# Side-chain edits at the interface of a nanobody and a K Homology domain

A surface that mixes hydrocarbon with charge poses a chemical problem: a binder must cover the nonpolar patches without stranding polar groups away from water. The site examined here, on a K Homology domain-containing protein from Bacillota, was such a surface, with isoleucines lying among acidic and basic residues. All structures and binding effects described are computed estimates that only experiment could confirm.

Target sequence: MEILDSMLSTIPASRGELSRYAPKILTMTINPDKIRDVIGPSGKQINKIIEDTGVKIDIEQDGTIFISSTEEDMNQKAKKKLLKIL

Starting nanobody: QVQLVESGGGSVQAGGSLRLSCAASGSTLSNYALAWFRQAPGKGREGVAVIGDRTYYADAVKGRFTISQDNAKNTLYLQMNSLKPEDTAMYYCAATLASLSPELLLRDEFFAYWGQGTQVTVSS

Here is the predicted structure of the unmutated complex.
């Protein structure tokens, strides 16, 4: 496929319900000094959170975290797990 | 969950080339950020190349090494050209689920899954 991010050349299997399947994005910010604590030793904490919730987690060097999935309740669950670490 | 096995290491003279492979099983590589790390004797383990949303390379290998992925074979590669004696090291492939900025992905402490390593030796 070519570039799905050019968007208009490929129709996904769920095309009739795109707004329902649009990812919901939750943003949170942490102290950058705490990034290591969130990730955990050998990445084990962050990988487990992703496995348990099915969300995507993006962590920027400045401490910005994006949590995204099609399920807002899973985004909130992942955020709660991250906050427990801090 | 994912298991990683490196191969393709060996001895080569300076200026030569090698291609390393990292075969994955138990899960598909497309779910992971992937990296090659290396460790020379008596030194810490350092990031070499990362593949995720885009590729990123350590300064010491830019222009000489290429990271790539073959989804059909569920395999990560490192093509190493113009090899130098200072490239001598044990090379590891590594995987993690989180999407991290490239600076973070060059640090080994953030990777959960590791292969056993393959030795690369470059002689003068």
């Amino acid at each position: 496929m070519e570039i799905l991010d050019s968007m208009l050349s490929t129709i996904p299997a769920s095309r009739g319900e795109l707004s329902r399947y649009a990812p919901k994005i939750l943003t949170m910010t942490i102290n950058p000094d705490k990034i290591r604590d969130v990730i955990g030793p050998s990445g084990k904490q962050i990988n487990k959170i992703i496995e348990d919730t099915g969300v995507k987690i993006d962590i920027e060097q400045d401490g910005t975290i994006f949590i995204s999935s099609t399920e807002e309740d899973m985004n909130q669950k992942a955020k709660k797990k991250l906050l427990k670490i801090l | 969950q994912v298991q990683l096995v490196e191969s393709g290491g060996g001895s080569v003279q300076a200026g030569g080339s090698l291609r390393l492979s990292c075969a994955a099983s138990g899960s598909t590589l497309s779910n992971y950020a992937l990296a090659w790390f290396r460790q020379a004797p008596g030194k810490g383990r350092e990031g070499v190349a990362v593949i995720g949303d885009r590729t990123y390379y350590a300064d010491a290998v830019k222009g000489r090494f290429t990271i790539s992925q073959d989804n059909a074979k569920n395999t990560l590669y490192l093509q190493m050209n113009s090899l130098k004696p200072e490239d001598t090291a044990m090379y590891y492939c590594a995987a993690t689920l989180a999407s991290l900025s490239p600076e973070l992905l060059l640090r080994d402490e953030f990777f959960a899954y590791w292969g056993q390593g393959t030795q690369v030796t470059v002689s003068s």

Residues are numbered sequentially along each chain, with no antibody numbering scheme. The nanobody met the target through its CDR3 loop, which lay against a helical region (Ile35 to Glu51, interrupted by a short loop) and a strand (Ile57 to Glu60). Each trial made one edit to the parent sequence, meaning the best design so far, and was judged against it. Edited positions lay in CDR3 unless stated otherwise.

## A112K

The binder's Ala112 formed a backbone hydrogen bond with the target's loop residue Ser42. A112K appeared beneficial to predicted binding and was carried forward. Lysine kept that bond, rested against the target's Asn47 and formed a salt bridge with Glu51, so its reach and charge probably both helped. Elsewhere, the binder's Asp53 came near the like-charged Asp58 of the target.

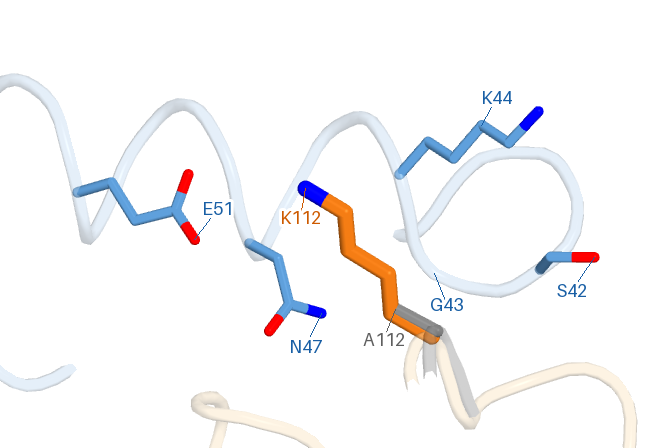
A112K beside target Ser42, Gly43, Lys44, Asn47 and Glu51, with the old side chain gray, the new one orange and target residues blue. Dashes in these pictures mark polar contacts in a single prediction; the description keeps to bonds found in a majority of the models.

## Y113V

The binder's Tyr113 was hydrogen-bonded to the target's helical Glu51. Modelling flagged Y113V for a possible loss of affinity, and the edit was dropped. The variant could not be placed reliably. Valine is short and has no hydroxyl, so it presumably could not replace the bond.

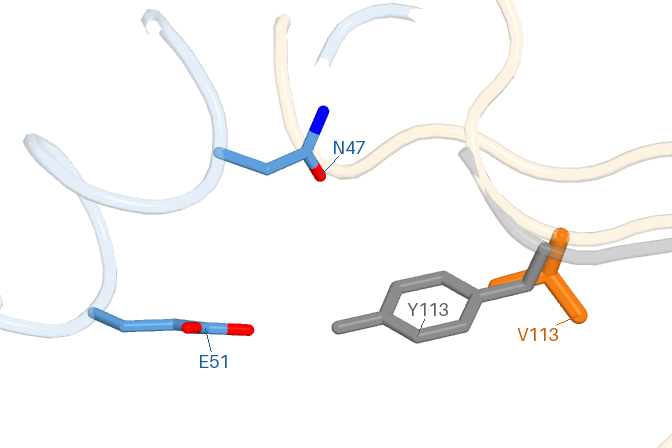
Y113V with target Asn47 and Glu51.

## F110R

In the parent sequence, Phe110 lay against the target's Ile39. With F110R in place, the binder was predicted to underperform the parent sequence by a wide margin. No dependable binding geometry emerged. Arginine probably suited this spot poorly, bringing positive charge to a nonpolar contact near the target's Arg36.

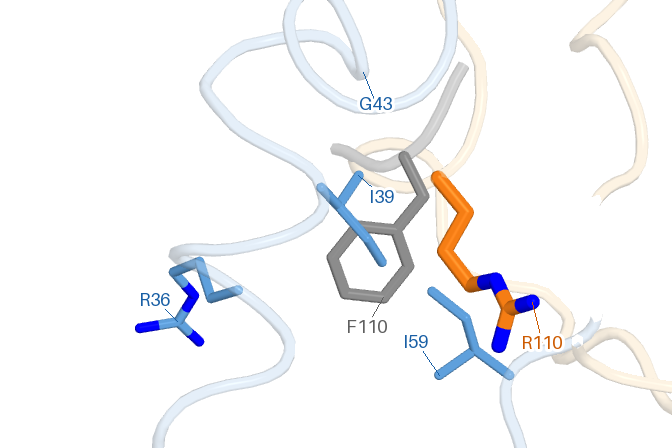
F110R laid onto the earlier design's pose, with target Arg36, Ile39, Gly43 and Ile59.

## L100V

The binder's Leu100 touched the target's Ile39 and Ile59, linking helix and strand. L100V was judged likely to be detrimental to binding and was not kept. Its placement was uncertain, but valine, though still hydrophobic, may have been too short to span the isoleucines.

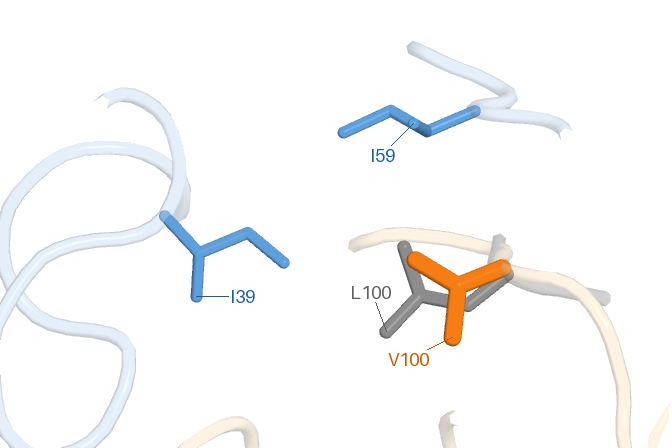
L100V with target Ile39 and Ile59.

## S101K

The backbone of the binder's Ser101 was hydrogen-bonded to that of the target's Ile59. Following S101K, predicted binding was sharply reduced, and the parent sequence stood. No trustworthy complex was obtained. A long side chain may not fit where the main chains approach so closely, even with the target's acidic Glu60 nearby.

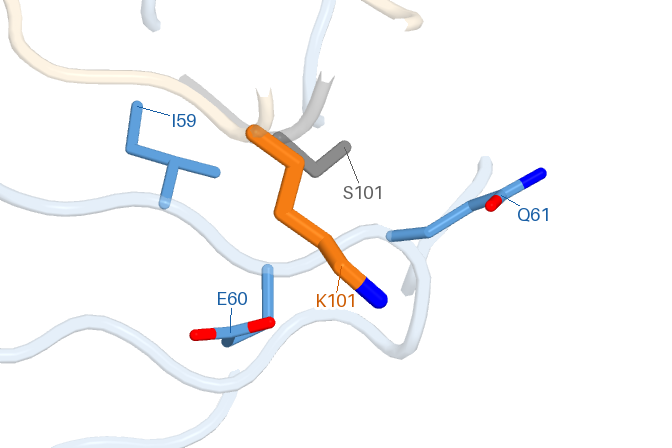
S101K with target Ile59, Glu60 and Gln61.

## F110L

This edit replaced the binder's Phe110, the neighbor of the target's Ile39, with an aliphatic residue. F110L appeared strongly detrimental to computed binding and was discarded. The model settled on no convincing orientation. Hydrophobicity alone seemed insufficient here, perhaps because leucine lacks the broad, flat face of a ring.

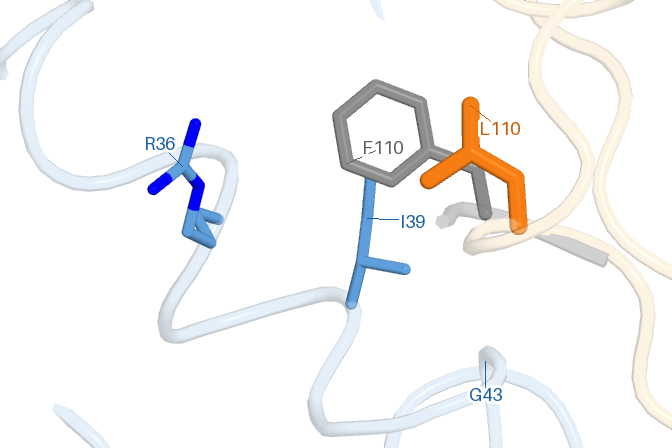
F110L with target Arg36, Ile39 and Gly43.

## L97Y

The binder's Leu97 nestled against the target's Asn47, Ile50 and Glu51, and its backbone hydrogen-bonded to Asn47. L97Y was flagged for a possible large loss of affinity and was rejected. With the variant's position unresolved, one plausible explanation is that a bulky, rigid ring crowded the helix.

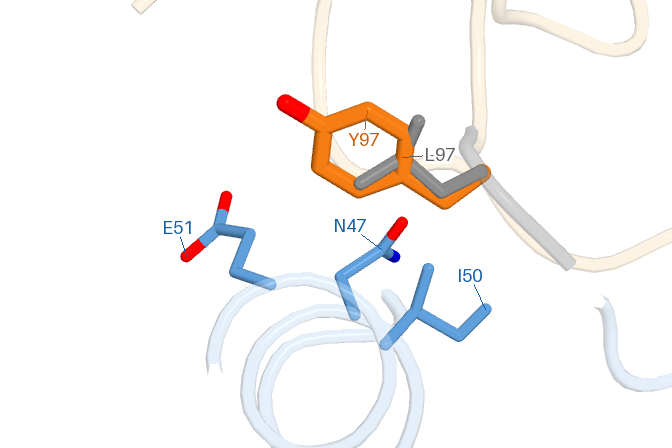
L97Y with target Asn47, Ile50 and Glu51.

## E109W

The binder's Glu109 formed a salt bridge with the target's Arg36 and a backbone hydrogen bond with Ser42. Carrying E109W, the binder underperformed the parent sequence in the predictions, and glutamate was retained. The modelled arrangement was unreliable. Tryptophan cannot balance the arginine's charge, which probably contributed, although its bulk may also have mattered.

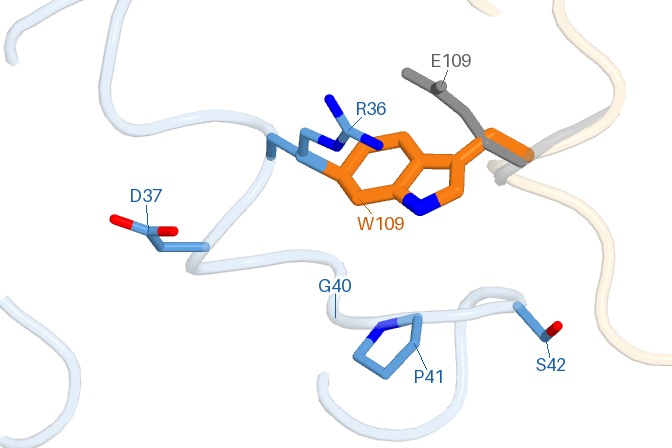
E109W with target Arg36, Asp37, Gly40, Pro41 and Ser42.

## L104V

The binder's Leu104 only grazed the target's Ile59 and Gln61. L104V was predicted to be detrimental relative to the parent sequence and was set aside. It yielded no well-defined complex. Such light contacts hardly explained the loss, though leucine may also have supported the shape of CDR3.

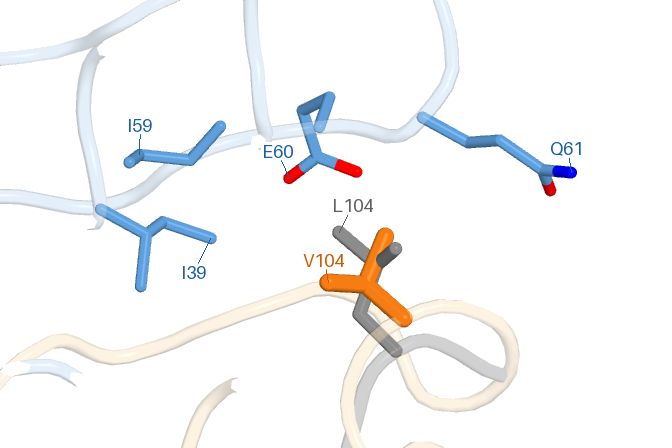
L104V with target Ile39, Ile59, Glu60 and Gln61.

## F110Y

Here the binder's Phe110, still against the target's Ile39, acquired a hydroxyl. Following F110Y, predicted binding was essentially unaltered, and the parent sequence was kept. Tyrosine contacted both Ile39 and Arg36. Set beside the arginine and leucine variants, this suggested that the aromatic ring mattered and the hydroxyl was merely tolerated.

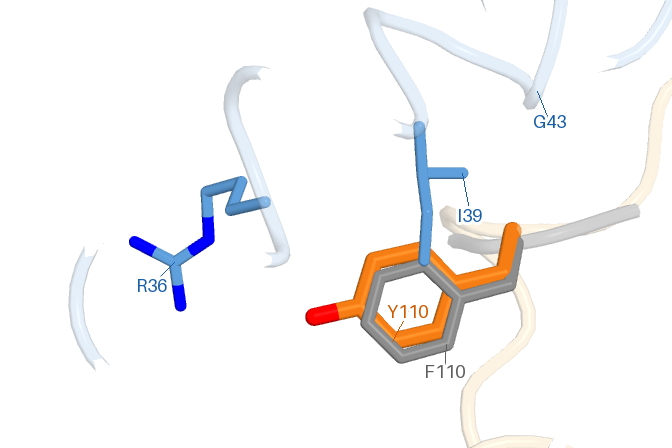
F110Y with target Arg36, Ile39 and Gly43.

## S101A

This edit removed the hydroxyl from the binder's Ser101, whose backbone paired with the target's Ile59. S101A appeared inconsequential for modelled binding and was not adopted. Alanine preserved the backbone bond. Given the lysine result, small size seemed more important than the hydroxyl in this parent sequence.

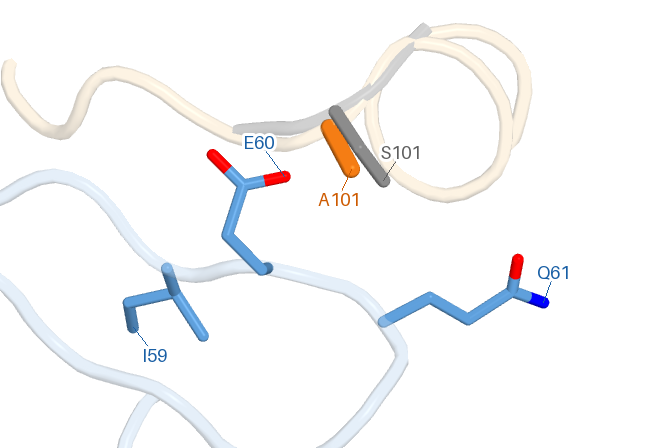
S101A with target Ile59, Glu60 and Gln61.

## F111I

The binder's Phe111 made only glancing contact with the target's Ser42. The calculation flagged F111I for a possible large gain in affinity, and the variant became the parent sequence.

Isoleucine itself merely brushed Ser42 and Gly43, so its own contacts did not explain the result. Elsewhere, the binder's Ser101 gained contact with the target's Glu60 and a hydrogen bond to the backbone of Gln61, while Leu104 settled against Ile59. The smaller, branched residue may have let CDR3 sit better along the strand. Lys112 lost its salt bridge to the target's Glu51, suggesting that this pairing was dispensable.

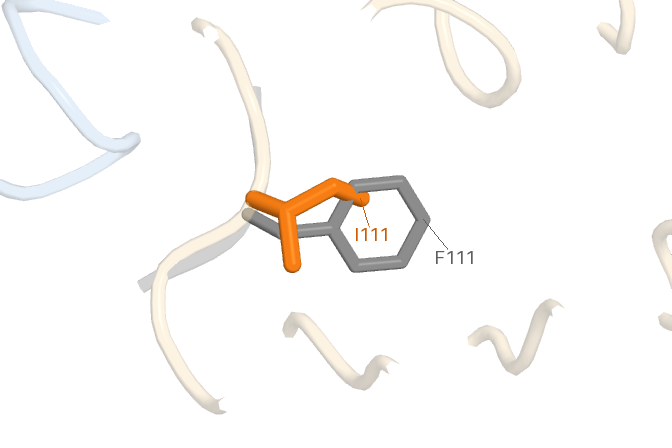
F111I, with no target residue close enough to be drawn.

## S99N

The binder's Ser99 made backbone hydrogen bonds with the target's Ile57 and Ile59, and both touched and hydrogen-bonded to Asp58. With S99N in place, the binder was predicted to outperform the parent sequence, and the edit was carried forward. Asparagine made the same contacts, leaving the gain unexplained, though its amide might meet the aspartate at a better distance or angle.

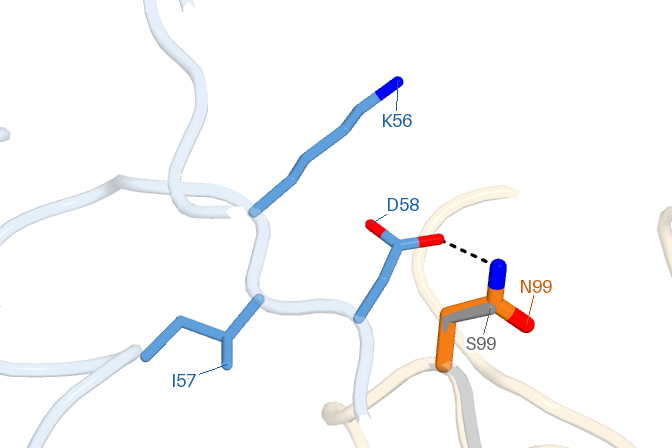
S99N with target Lys56, Ile57 and Asp58.

## L100K

In the new parent sequence, Leu100 still bridged the target's Ile39 and Ile59. L100K was judged likely to be highly detrimental to binding and was discarded. No credible docking arrangement was found. Placing a charged amine among isoleucines would probably cost it its hydration without supplying a partner.

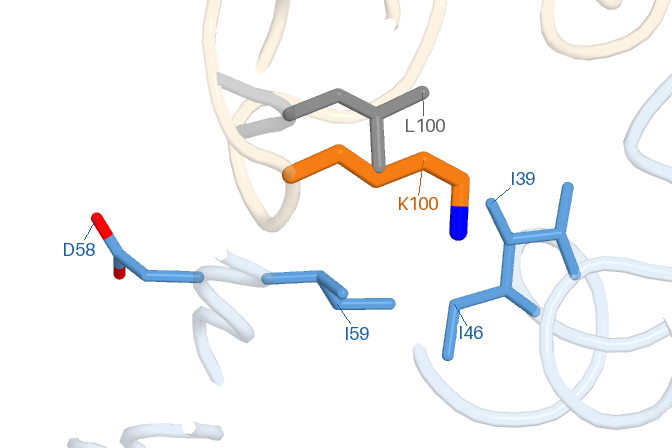
L100K laid onto the earlier design's pose, with target Ile39, Ile46, Asp58 and Ile59.

## D53G

The binder's Asp53, in CDR2, lay near the target's Asp58, a potentially repulsive pairing. Following D53G, computed binding was about the same, and aspartate stayed. Glycine made no persistent contact with the target. The repulsion may have been weak, or its relief offset by greater loop flexibility.

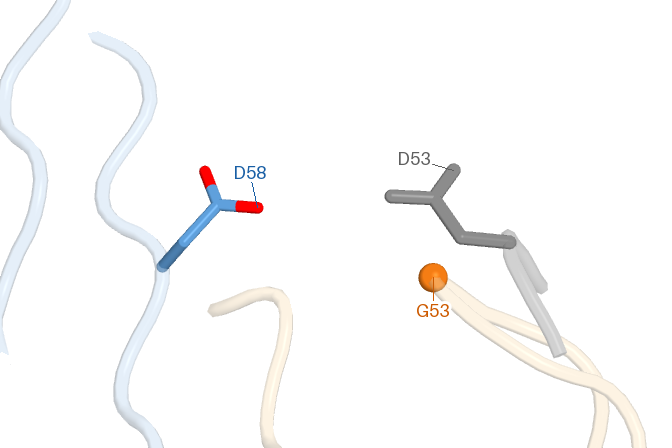
D53G with target Asp58.

## F110V

By this stage the binder's Phe110 rested against both Arg36 and Ile39 of the target. F110V appeared severely detrimental to predicted binding and was rejected. Valine still reached Ile39 but lost Arg36. This supported the inference that the position needed an aromatic face, which can cover hydrocarbon and also lie against an arginine.

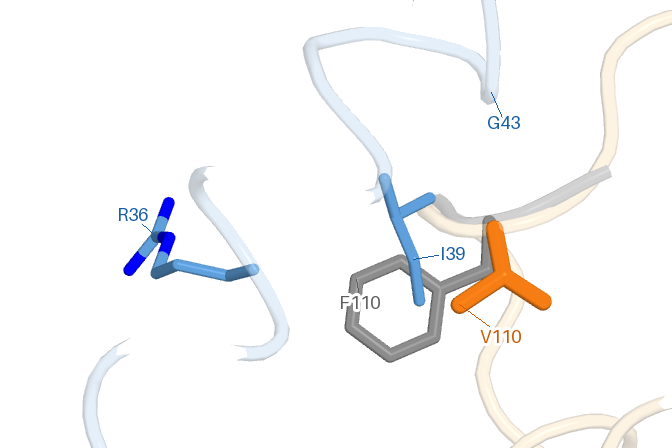
F110V with target Arg36, Ile39 and Gly43.

## L104D

The binder's Leu104 now sat against the target's Ile35, Ile59 and Gln61. L104D was flagged for a possible loss of affinity and was not kept. Aspartate only skimmed Ile35 and Gln61, and the binder's Ser101 lost its contact with Glu60 and its bond to Gln61. Since valine had also fared worse, both length and nonpolar character probably helped to seat this part of the loop.

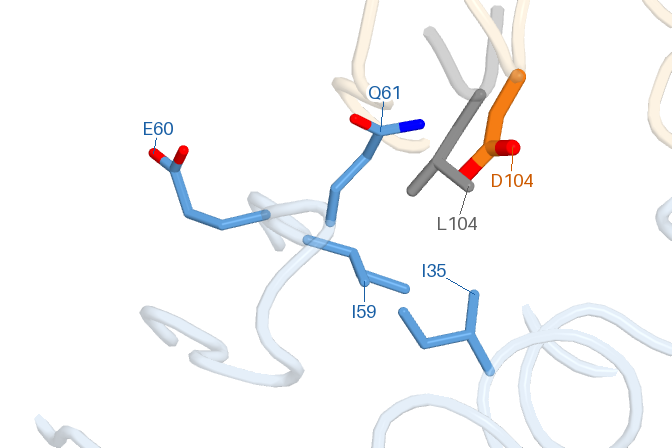
L104D with target Ile35, Ile59, Glu60 and Gln61.

## L100M

This edit exchanged the binder's Leu100, between the target's Ile39 and Ile59, for a flexible, unbranched residue. With L100M, the binder was expected to underperform the parent sequence, so leucine remained. Methionine kept contact with Ile39 but lost Ile59. Together with valine and lysine, it suggested that the gap called for leucine's shape as well as its hydrophobicity.

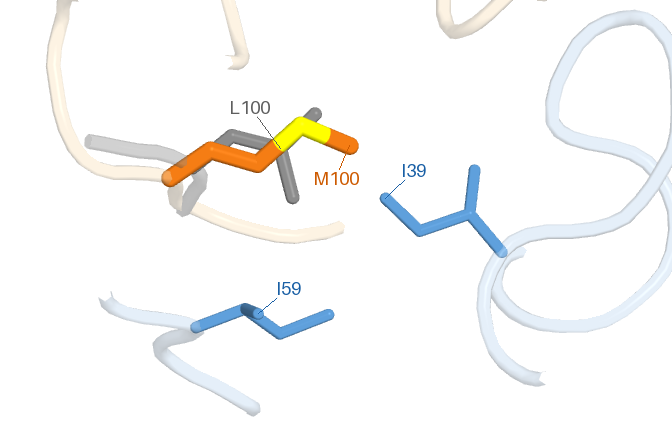
L100M with target Ile39 and Ile59.

## The resulting design

The best design combined A112K, F111I and S99N. It was predicted to bind far better than the starting nanobody, and its interface was modelled with confidence. Lys112 now lay against the target's Lys44 and Asn47, and Arg54 in CDR2 formed a salt bridge with the target's Glu60.

Final sequence: QVQLVESGGGSVQAGGSLRLSCAASGSTLSNYALAWFRQAPGKGREGVAVIGDRTYYADAVKGRFTISQDNAKNTLYLQMNSLKPEDTAMYYCAATLANLSPELLLRDEFIKYWGQGTQVTVSS

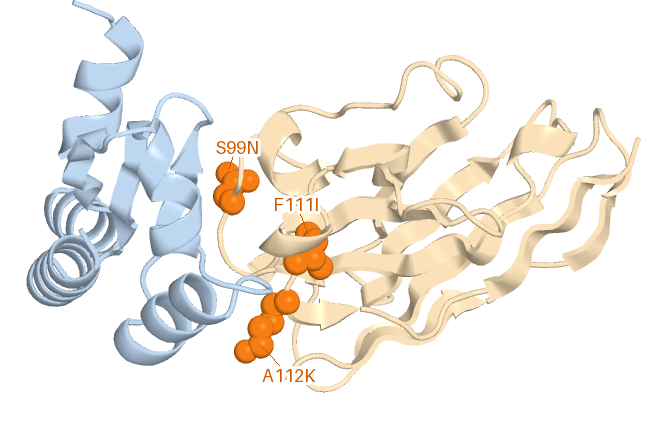
The whole final complex, with the target pale blue, the binder pale orange and side chains differing from the start as orange spheres.

## What the target wants from a binder

The predictions favored a nonpolar center of closely fitted side chains: leucine at binder position 100 against the target's Ile39 and Ile59, an aromatic ring at 110 against Ile39 and Arg36, and leucines at 97 and 104 against Ile50 and Ile35, respectively. Along the target's strand, they favored backbone pairing through asparagine at 99 and a small residue at 101.

Around this center, the predictions favored Glu109 opposite the target's Arg36, Tyr113 opposite Glu51, and lysine over alanine at 112. They strongly preferred isoleucine to phenylalanine at 111, apparently through an indirect effect on the loop. The changes they disfavored were charge at 100, 104 or 110, loss of the ring at 110, shortening or reshaping of the leucines at 100 and 104, added bulk at 97 or 101, and removal of the polar groups at 109 and 113.